# Side-chain replacements in a nanobody against a Bacteroidota cell division protein

The target was a cell division protein from Bacteroidota.

Target sequence: MPIIHLETLINADKETVFDIARSIDLHQISTAHTNETAVAGKTSGLIELNESVTWEAKHFGIVQRLSSKITEMKSPDYFVDEMVFGAFKSFRHEHIFEANEADTLMTDVFNYVSPLGVLGKLANVLFLNRYVTDLLVQRNKILKEHAERKQGLFNF

Starting nanobody sequence: EVQLLESGGGEVQPGGSLRLSCAASGFSFRPAYMSWYRQAPGKQREWVSTINFNGKGTYAESVKGRFTISRDNAKNTLYLQMSSLRAEDTAVYYCAKYYSVVGVFDPPNDDGLYWGQGTLVTVKP

In silico complex, binder last:
Amino acid sequence: MPIIHLETLINADKETVFDIARSIDLHQISTAHTNETAVAGKTSGLIELNESVTWEAKHFGIVQRLSSKITEMKSPDYFVDEMVFGAFKSFRHEHIFEANEADTLMTDVFNYVSPLGVLGKLANVLFLNRYVTDLLVQRNKILKEHAERKQGLFNF
Amino acid sequence: EVQLLESGGGEVQPGGSLRLSCAASGFSFRPAYMSWYRQAPGKQREWVSTINFNGKGTYAESVKGRFTISRDNAKNTLYLQMSSLRAEDTAVYYCAKYYSVVGVFDPPNDDGLYWGQGTLVTVKP
């Protein structure tokens, strides 16, 4: 069972990072290279507890839809989204924010169950785990850049 | 540096109970998934239990209903309450943390873990 655990140190306050991380608009910007767009549910603004969003994106040349719902939220400390439907059998994505002096440590824990019909435990773990990790790393780089730029404007 | 220090092992009669502790330092404890693993002589390391940041535990089928994982984030301490112990529970028990890197994660399978030194649990025949 793959668990992806990422830590990202962001030079912005916790409230800024928390809002950036739940922004539908910024998520679309952060994944523009995959043509990911919000097509149903909360399609703009800041997603809140019990809201869902359906994403449409291209992966491996195939347009896919994935819907997730915010199942837990304690602003500005953490939120959790879980799959409603999509290519996985299930997933849970935990977003955890801790102040670290003037910075924020953002922790992502992504736990998923591979879809039925994906063969070979070793190949599935190596390929899919790496692919999802790379997507999350790219997302987090862009979120970090936006948060730090916004924080710089605020500190004037 | 990551440091994990297990304690609380010892000898116990069948059906008895023990509580293991793991003092953790060198990383942000609150968001970390923490696990217990065990290794009996001549066997592969096996997963026992994992706890998420909100205190929800998952368990291997062999220990479900008998073992309870818990954490105290204020003390950076992981616990394993073991009850109804059996001879097959005899093993060295390890506290474990998933390896994490800033902005990049590339875990080898089970080898992506930091380990403590272990604590021996012996269930007498």

Nothing here was measured: every structure and every effect on binding is a computed prediction.

## 1. Y33H

The first candidate put histidine in place of the binder's Tyr33, in CDR1. The tyrosine lay against target Ile3, Glu94 and Val109 and hydrogen-bonded to Glu94.

The replacement was predicted to be harmless, but without a gain it did not enter the parent sequence, the best design so far. His33 kept the hydrogen bond and the contacts with Ile3 and Val109, suggesting that a smaller polar ring could do the same job.

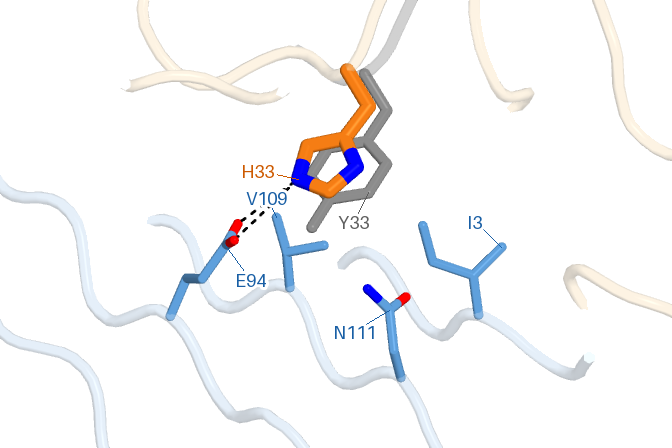
Y33H beside target Ile3, Glu94, Val109 and Asn111, with the old side chain gray, the new one orange and target residues blue. Throughout, dashed lines are the polar contacts of just the one model drawn; a bond that most other predictions lack is treated as absent in the text.

## 2. N109D

Binder Asn109, a CDR3 residue with no lasting contact with the target, became aspartate.

Predicted affinity held level, and the parent sequence stayed as it was. The aspartate also failed to engage the target, which probably explains why its charge mattered little.

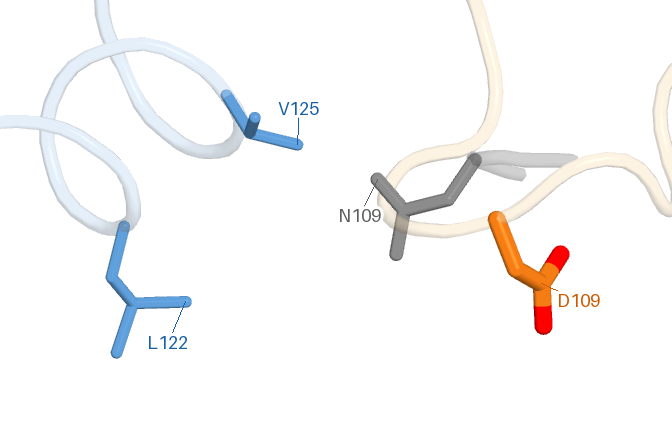
N109D with target Leu122 and Val125.

## 3. N54W

In the binder's CDR2, Asn54 formed a hydrogen bond to target Glu72. This candidate carried tryptophan instead.

Predicted affinity fell, and asparagine was retained. The binder could no longer be placed reliably on the target. A bulky, rigid indole may have fitted poorly where an amide had met a carboxylate.

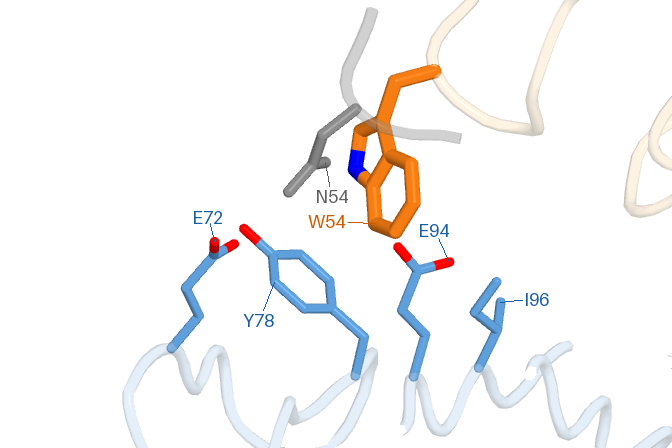
N54W among target Glu72, Tyr78, Glu94 and Ile96.

## 4. S100L

Leucine replaced binder Ser100, in CDR3, which hydrogen-bonded to target His5 and rested against Glu7.

The change was predicted to be harmful and was dropped. No dependable binding arrangement emerged, but leucine lacks a hydroxyl and needs more room, so it may have both lost the bond and crowded the target strand.

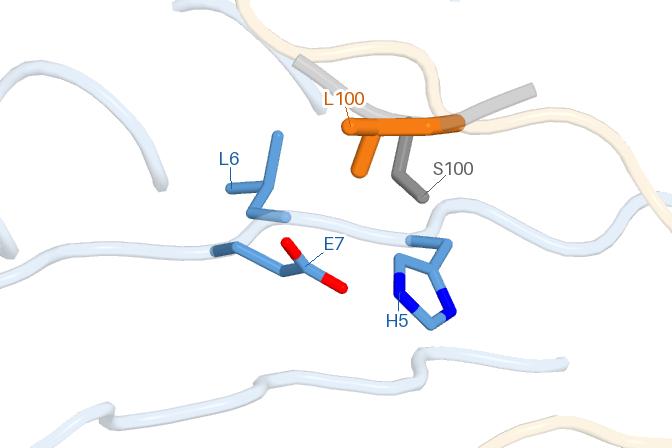
S100L next to target His5, Leu6 and Glu7.

## 5. N52E

Binder Asn52, in CDR2, only grazed target Arg92 and Glu94. It was exchanged for glutamate.

This lowered predicted affinity, so the parent sequence stood. The modelled complex was too uncertain to interpret. Although glutamate can pair with arginine, repulsion from target Glu94 may have outweighed any such attraction.

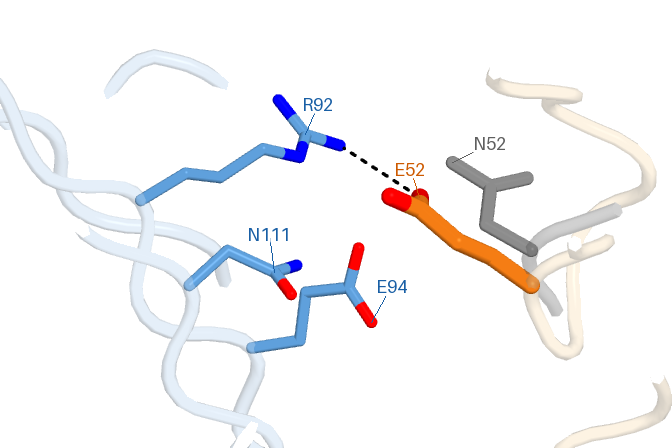
N52E with target Arg92, Glu94 and Asn111.

## 6. F53Y

The ring of binder Phe53, in CDR2, nestled against target Tyr78, Glu94 and Ile96. Tyrosine added a hydroxyl to its tip.

The replacement was predicted to be harmful and was not kept. The binder's placement became doubtful. Possibly the hydroxyl lacked space, or shed its surrounding water without finding a partner.

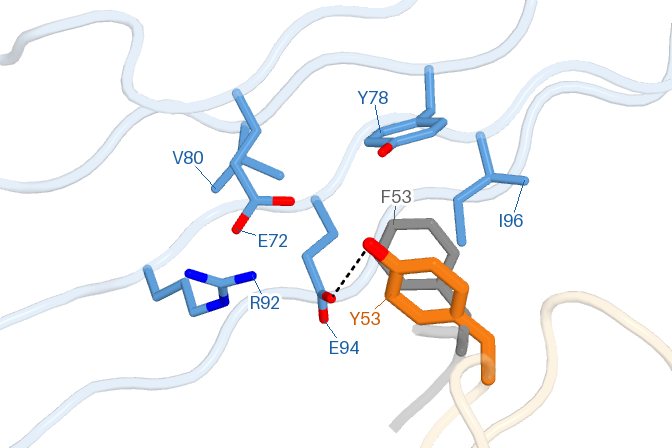
F53Y amid target Glu72, Tyr78, Val80, Arg92, Glu94 and Ile96.

## 7. P31H

Histidine took the place of binder Pro31, a CDR1 residue touching target Ile96, Glu98 and Thr107.

Predicted affinity declined, and proline stayed. There was no trustworthy model of the new contacts. Proline is compact and restricts the backbone, so histidine could have disturbed either the close fit or the loop's shape.

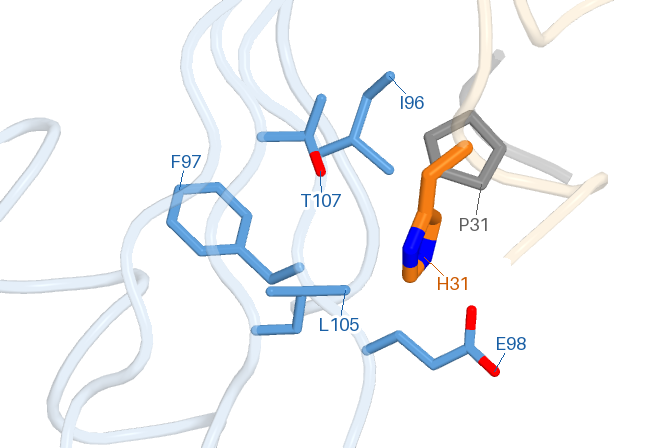
P31H near target Ile96, Glu98, Leu105 and Thr107.

## 8. D106N

This candidate neutralized binder Asp106, in CDR3, by turning it into asparagine. The aspartate had no consistent target partner.

The change was predicted to be harmless, leaving the parent sequence in place. Asn106 found no partner either. Elsewhere, binder Tyr33 gained contact with target His5 and a hydrogen bond to target Asn111, while binder Ser100 lost its bond to His5. These shifts may have cancelled out.

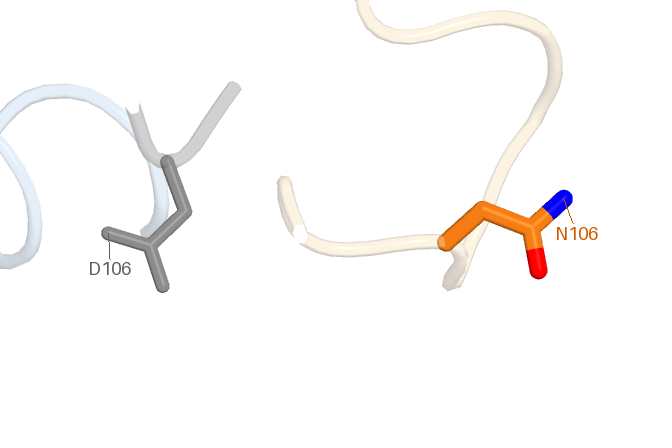
D106N, with the old binder laid onto the new pose and no target residue near enough to draw.

## 9. F53V

Valine was substituted for binder Phe53, removing the ring that met target Tyr78, Glu94 and Ile96.

With predicted affinity falling, the candidate was set aside. Its position on the target was unresolved, but a short, branched side chain probably could not cover the same surface.

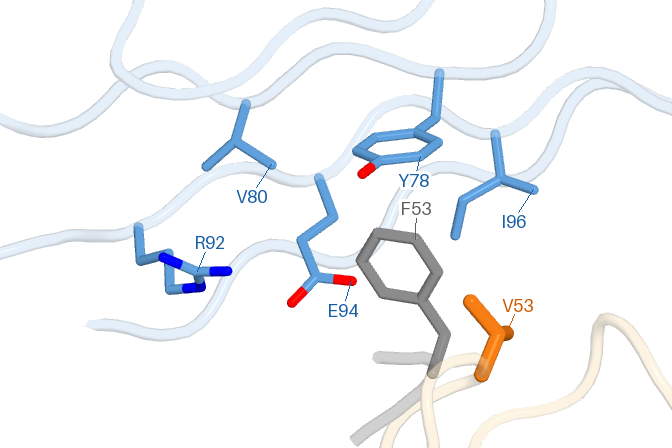
F53V with target Tyr78, Val80, Arg92, Glu94 and Ile96.

## 10. F53M

Binder Phe53 next became methionine, a flexible, nonpolar alternative to the ring lying on target Tyr78, Glu94 and Ile96.

Methionine was also predicted to be harmful, and phenylalanine remained. No convincing complex was obtained. Together with tyrosine and valine, the result suggested that this patch favored a flat, nonpolar ring over hydrophobicity alone.

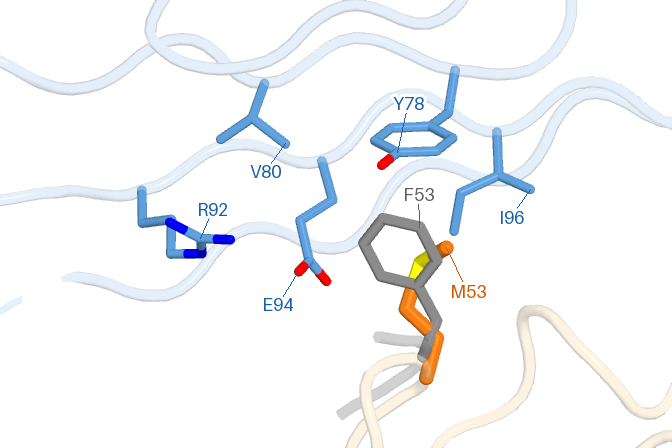
F53M beside target Tyr78, Val80, Arg92, Glu94 and Ile96.

## 11. S28I

Binder Ser28, in CDR1, made a hydrogen bond to target Glu98. It was replaced by isoleucine.

Predicted affinity rose, and this candidate became the parent sequence. Ile28 lay across target Glu98, Asn100 and Leu105. Burying nonpolar surface may have been worth more than a hydrogen bond that water could also supply.

Other contacts shifted and may have contributed. Binder Tyr33 reached target His5, and binder Lys97 formed a salt bridge with target Glu7. Meanwhile, binder Pro31 left target Thr107, binder Asn54 lost its bond to target Glu72, and the backbone hydrogen bond between binder Gly103 and target Glu7 disappeared.

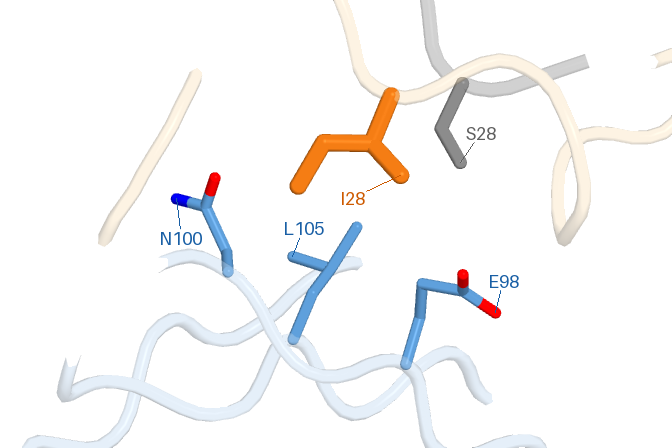
S28I with target Glu98, Asn100 and Leu105.

## 12. Y33R

Binder Tyr33 now contacted target His5, Glu94 and Val109, still hydrogen-bonding to Glu94. This candidate placed arginine there.

Predicted affinity fell steeply, so tyrosine was kept. The binding geometry could not be established. Since histidine had been tolerated, the site seemed to prefer a polar ring to a flexible charged chain, even with a glutamate nearby.

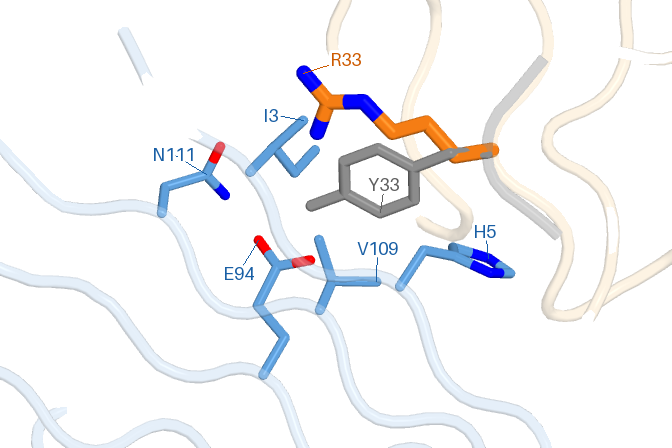
Y33R among target Ile3, His5, Glu94, Val109 and Asn111.

## 13. Y99L

Leucine replaced binder Tyr99, a CDR3 residue that merely brushed target His5.

The replacement was predicted to be harmless but was not carried forward. Leu99 made similarly faint contact, and binder Tyr33 no longer pressed against target Glu94. The ring at position 99 apparently contributed little.

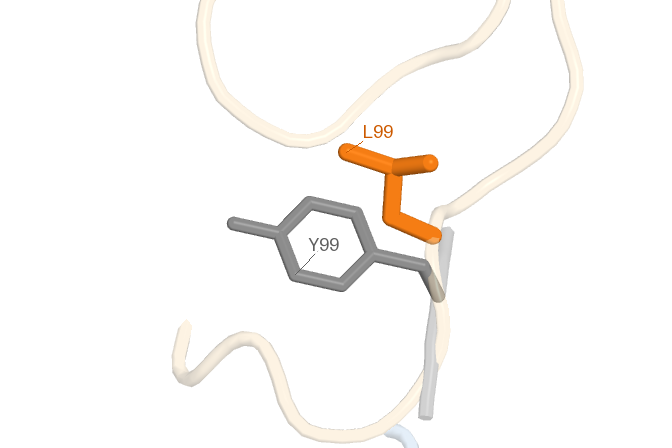
Y99L, with no target residue close enough to draw.

## 14. N54Q

In the current parent sequence, binder Asn54 had only a glancing contact with target Tyr78. Glutamine lengthened the side chain by one carbon.

This was predicted to be helpful, and N54Q joined S28I in the parent sequence. Gln54 hydrogen-bonded to target Tyr78, while binder Tyr33 lost its packing with target Glu94. The extra reach probably brought the amide to a partner without tryptophan's bulk.

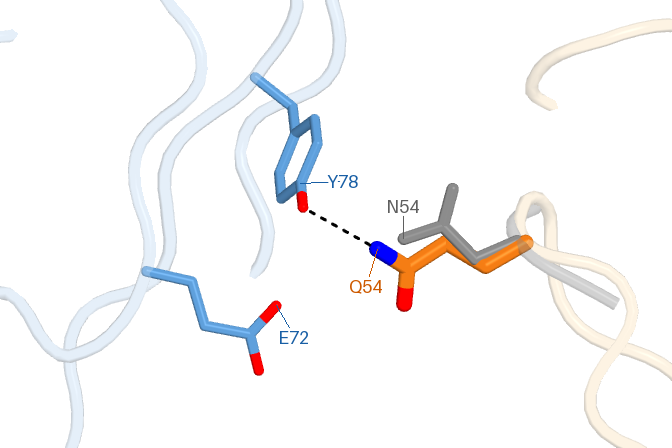
N54Q next to target Glu72 and Tyr78.

## 15. Y99K

Binder Tyr99, still only skimming target His5, was changed to lysine.

Predicted affinity rose, and the parent sequence took up Y99K. Lys99 hardly touched His5 either, so the contacts did not explain the gain. Because uncharged leucine had made no difference, longer-range attraction to the target's acidic residues is one possibility.

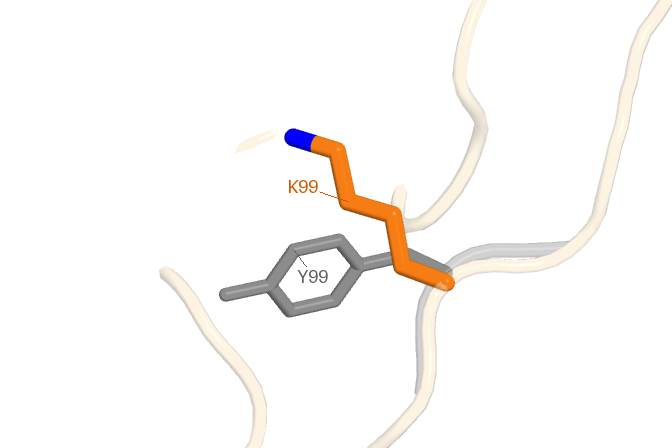
Y99K, with no target residue within drawing distance.

## 16. Y98G

Binder Tyr98, in CDR3, leaned on target His5. Glycine removed its side chain entirely.

The candidate suffered a large fall in predicted affinity and was discarded. Gly98 made only marginal contact with target His5 and Glu7, and binder Tyr33 lost its hydrogen bond to target Glu94. The ring probably both supplied contact surface and steadied its neighbors.

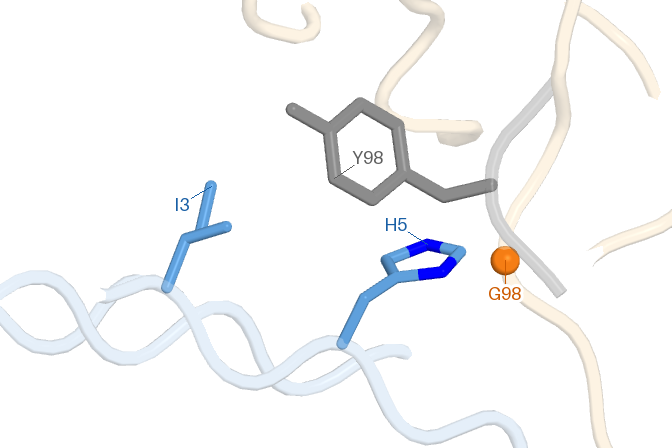
Y98G with target Ile3 and His5.

## 17. F53V

Valine was tried at binder position 53 again, now alongside S28I, N54Q and Y99K. Phe53 still sat against target Tyr78, Glu94 and Ile96.

The replacement was predicted to be very harmful and was rejected. Val53 reached Tyr78 and Ile96 but not Glu94, supporting the inference that it covered too little of this patch.

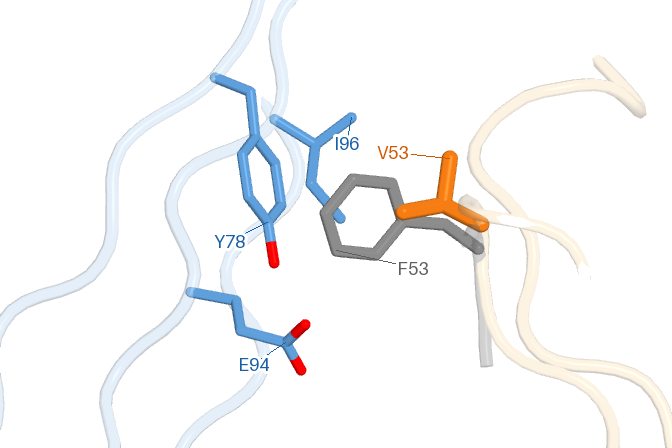
F53V beside target Tyr78, Glu94 and Ile96.

## 18. K97N

At the base of the binder's CDR3, Lys97 formed a salt bridge with target Glu7. It became asparagine.

Predicted affinity dropped sharply, and lysine was retained. Asn97 had no persistent target contact, and binder Ser100 lost a hydrogen bond to the backbone of Glu7. Lysine's length and charge likely helped hold the loop against that strand.

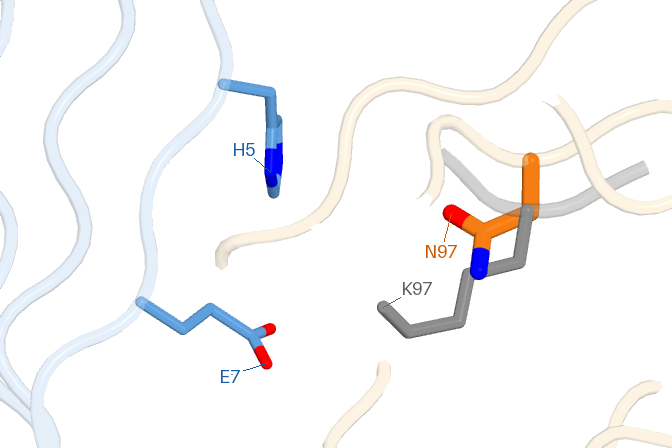
K97N near target His5 and Glu7.

## The resulting design and what the target favors

The best design combined S28I, N54Q and Y99K. Its predicted affinity was far above that of the starting nanobody, and its interface was modelled with moderate confidence.

Final sequence: EVQLLESGGGEVQPGGSLRLSCAASGFIFRPAYMSWYRQAPGKQREWVSTINFQGKGTYAESVKGRFTISRDNAKNTLYLQMSSLRAEDTAVYYCAKYKSVVGVFDPPNDDGLYWGQGTLVTVKP

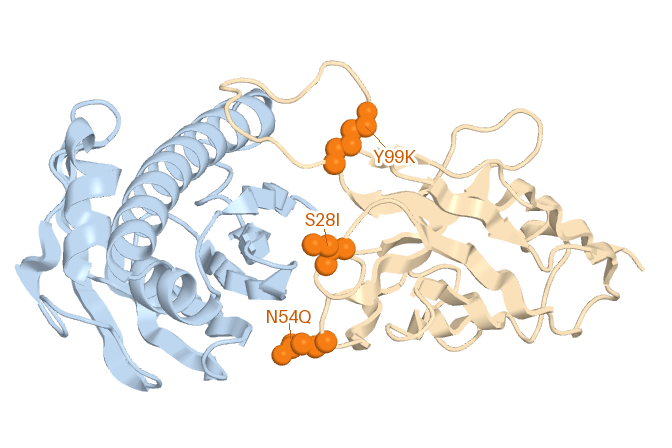
The whole final complex, with the target pale blue, the binder pale orange and side chains that differ from the start as orange spheres.

The predictions favored a binder that covers the target's strands with well-fitted side chains and gives their glutamates polar partners. In CDR1, that meant isoleucine at 28, against target Glu98, Asn100 and Leu105, compact proline at 31 over target Ile96, and a hydrogen-bonding ring at 33 for target Glu94. In CDR2, it meant phenylalanine at 53 across target Tyr78, Glu94 and Ile96, and glutamine at 54, which bonded to target Glu72 and Tyr78 in the final model.

In CDR3, the predictions favored lysine at 97 and small, polar serine at 100 for target Glu7, with tyrosine at 98 against target His5. Lysine was also preferred at 99, for unclear reasons. Binder Arg30 formed a salt bridge with target Glu98 and binder Val101 touched target Thr133, but neither was varied.

The predictions argued most strongly against removing the binder's rings at 33, 53 or 98, or its lysine at 97. They also disfavored histidine at 31, glutamate at 52, an added hydroxyl at 53, tryptophan at 54 and leucine at 100.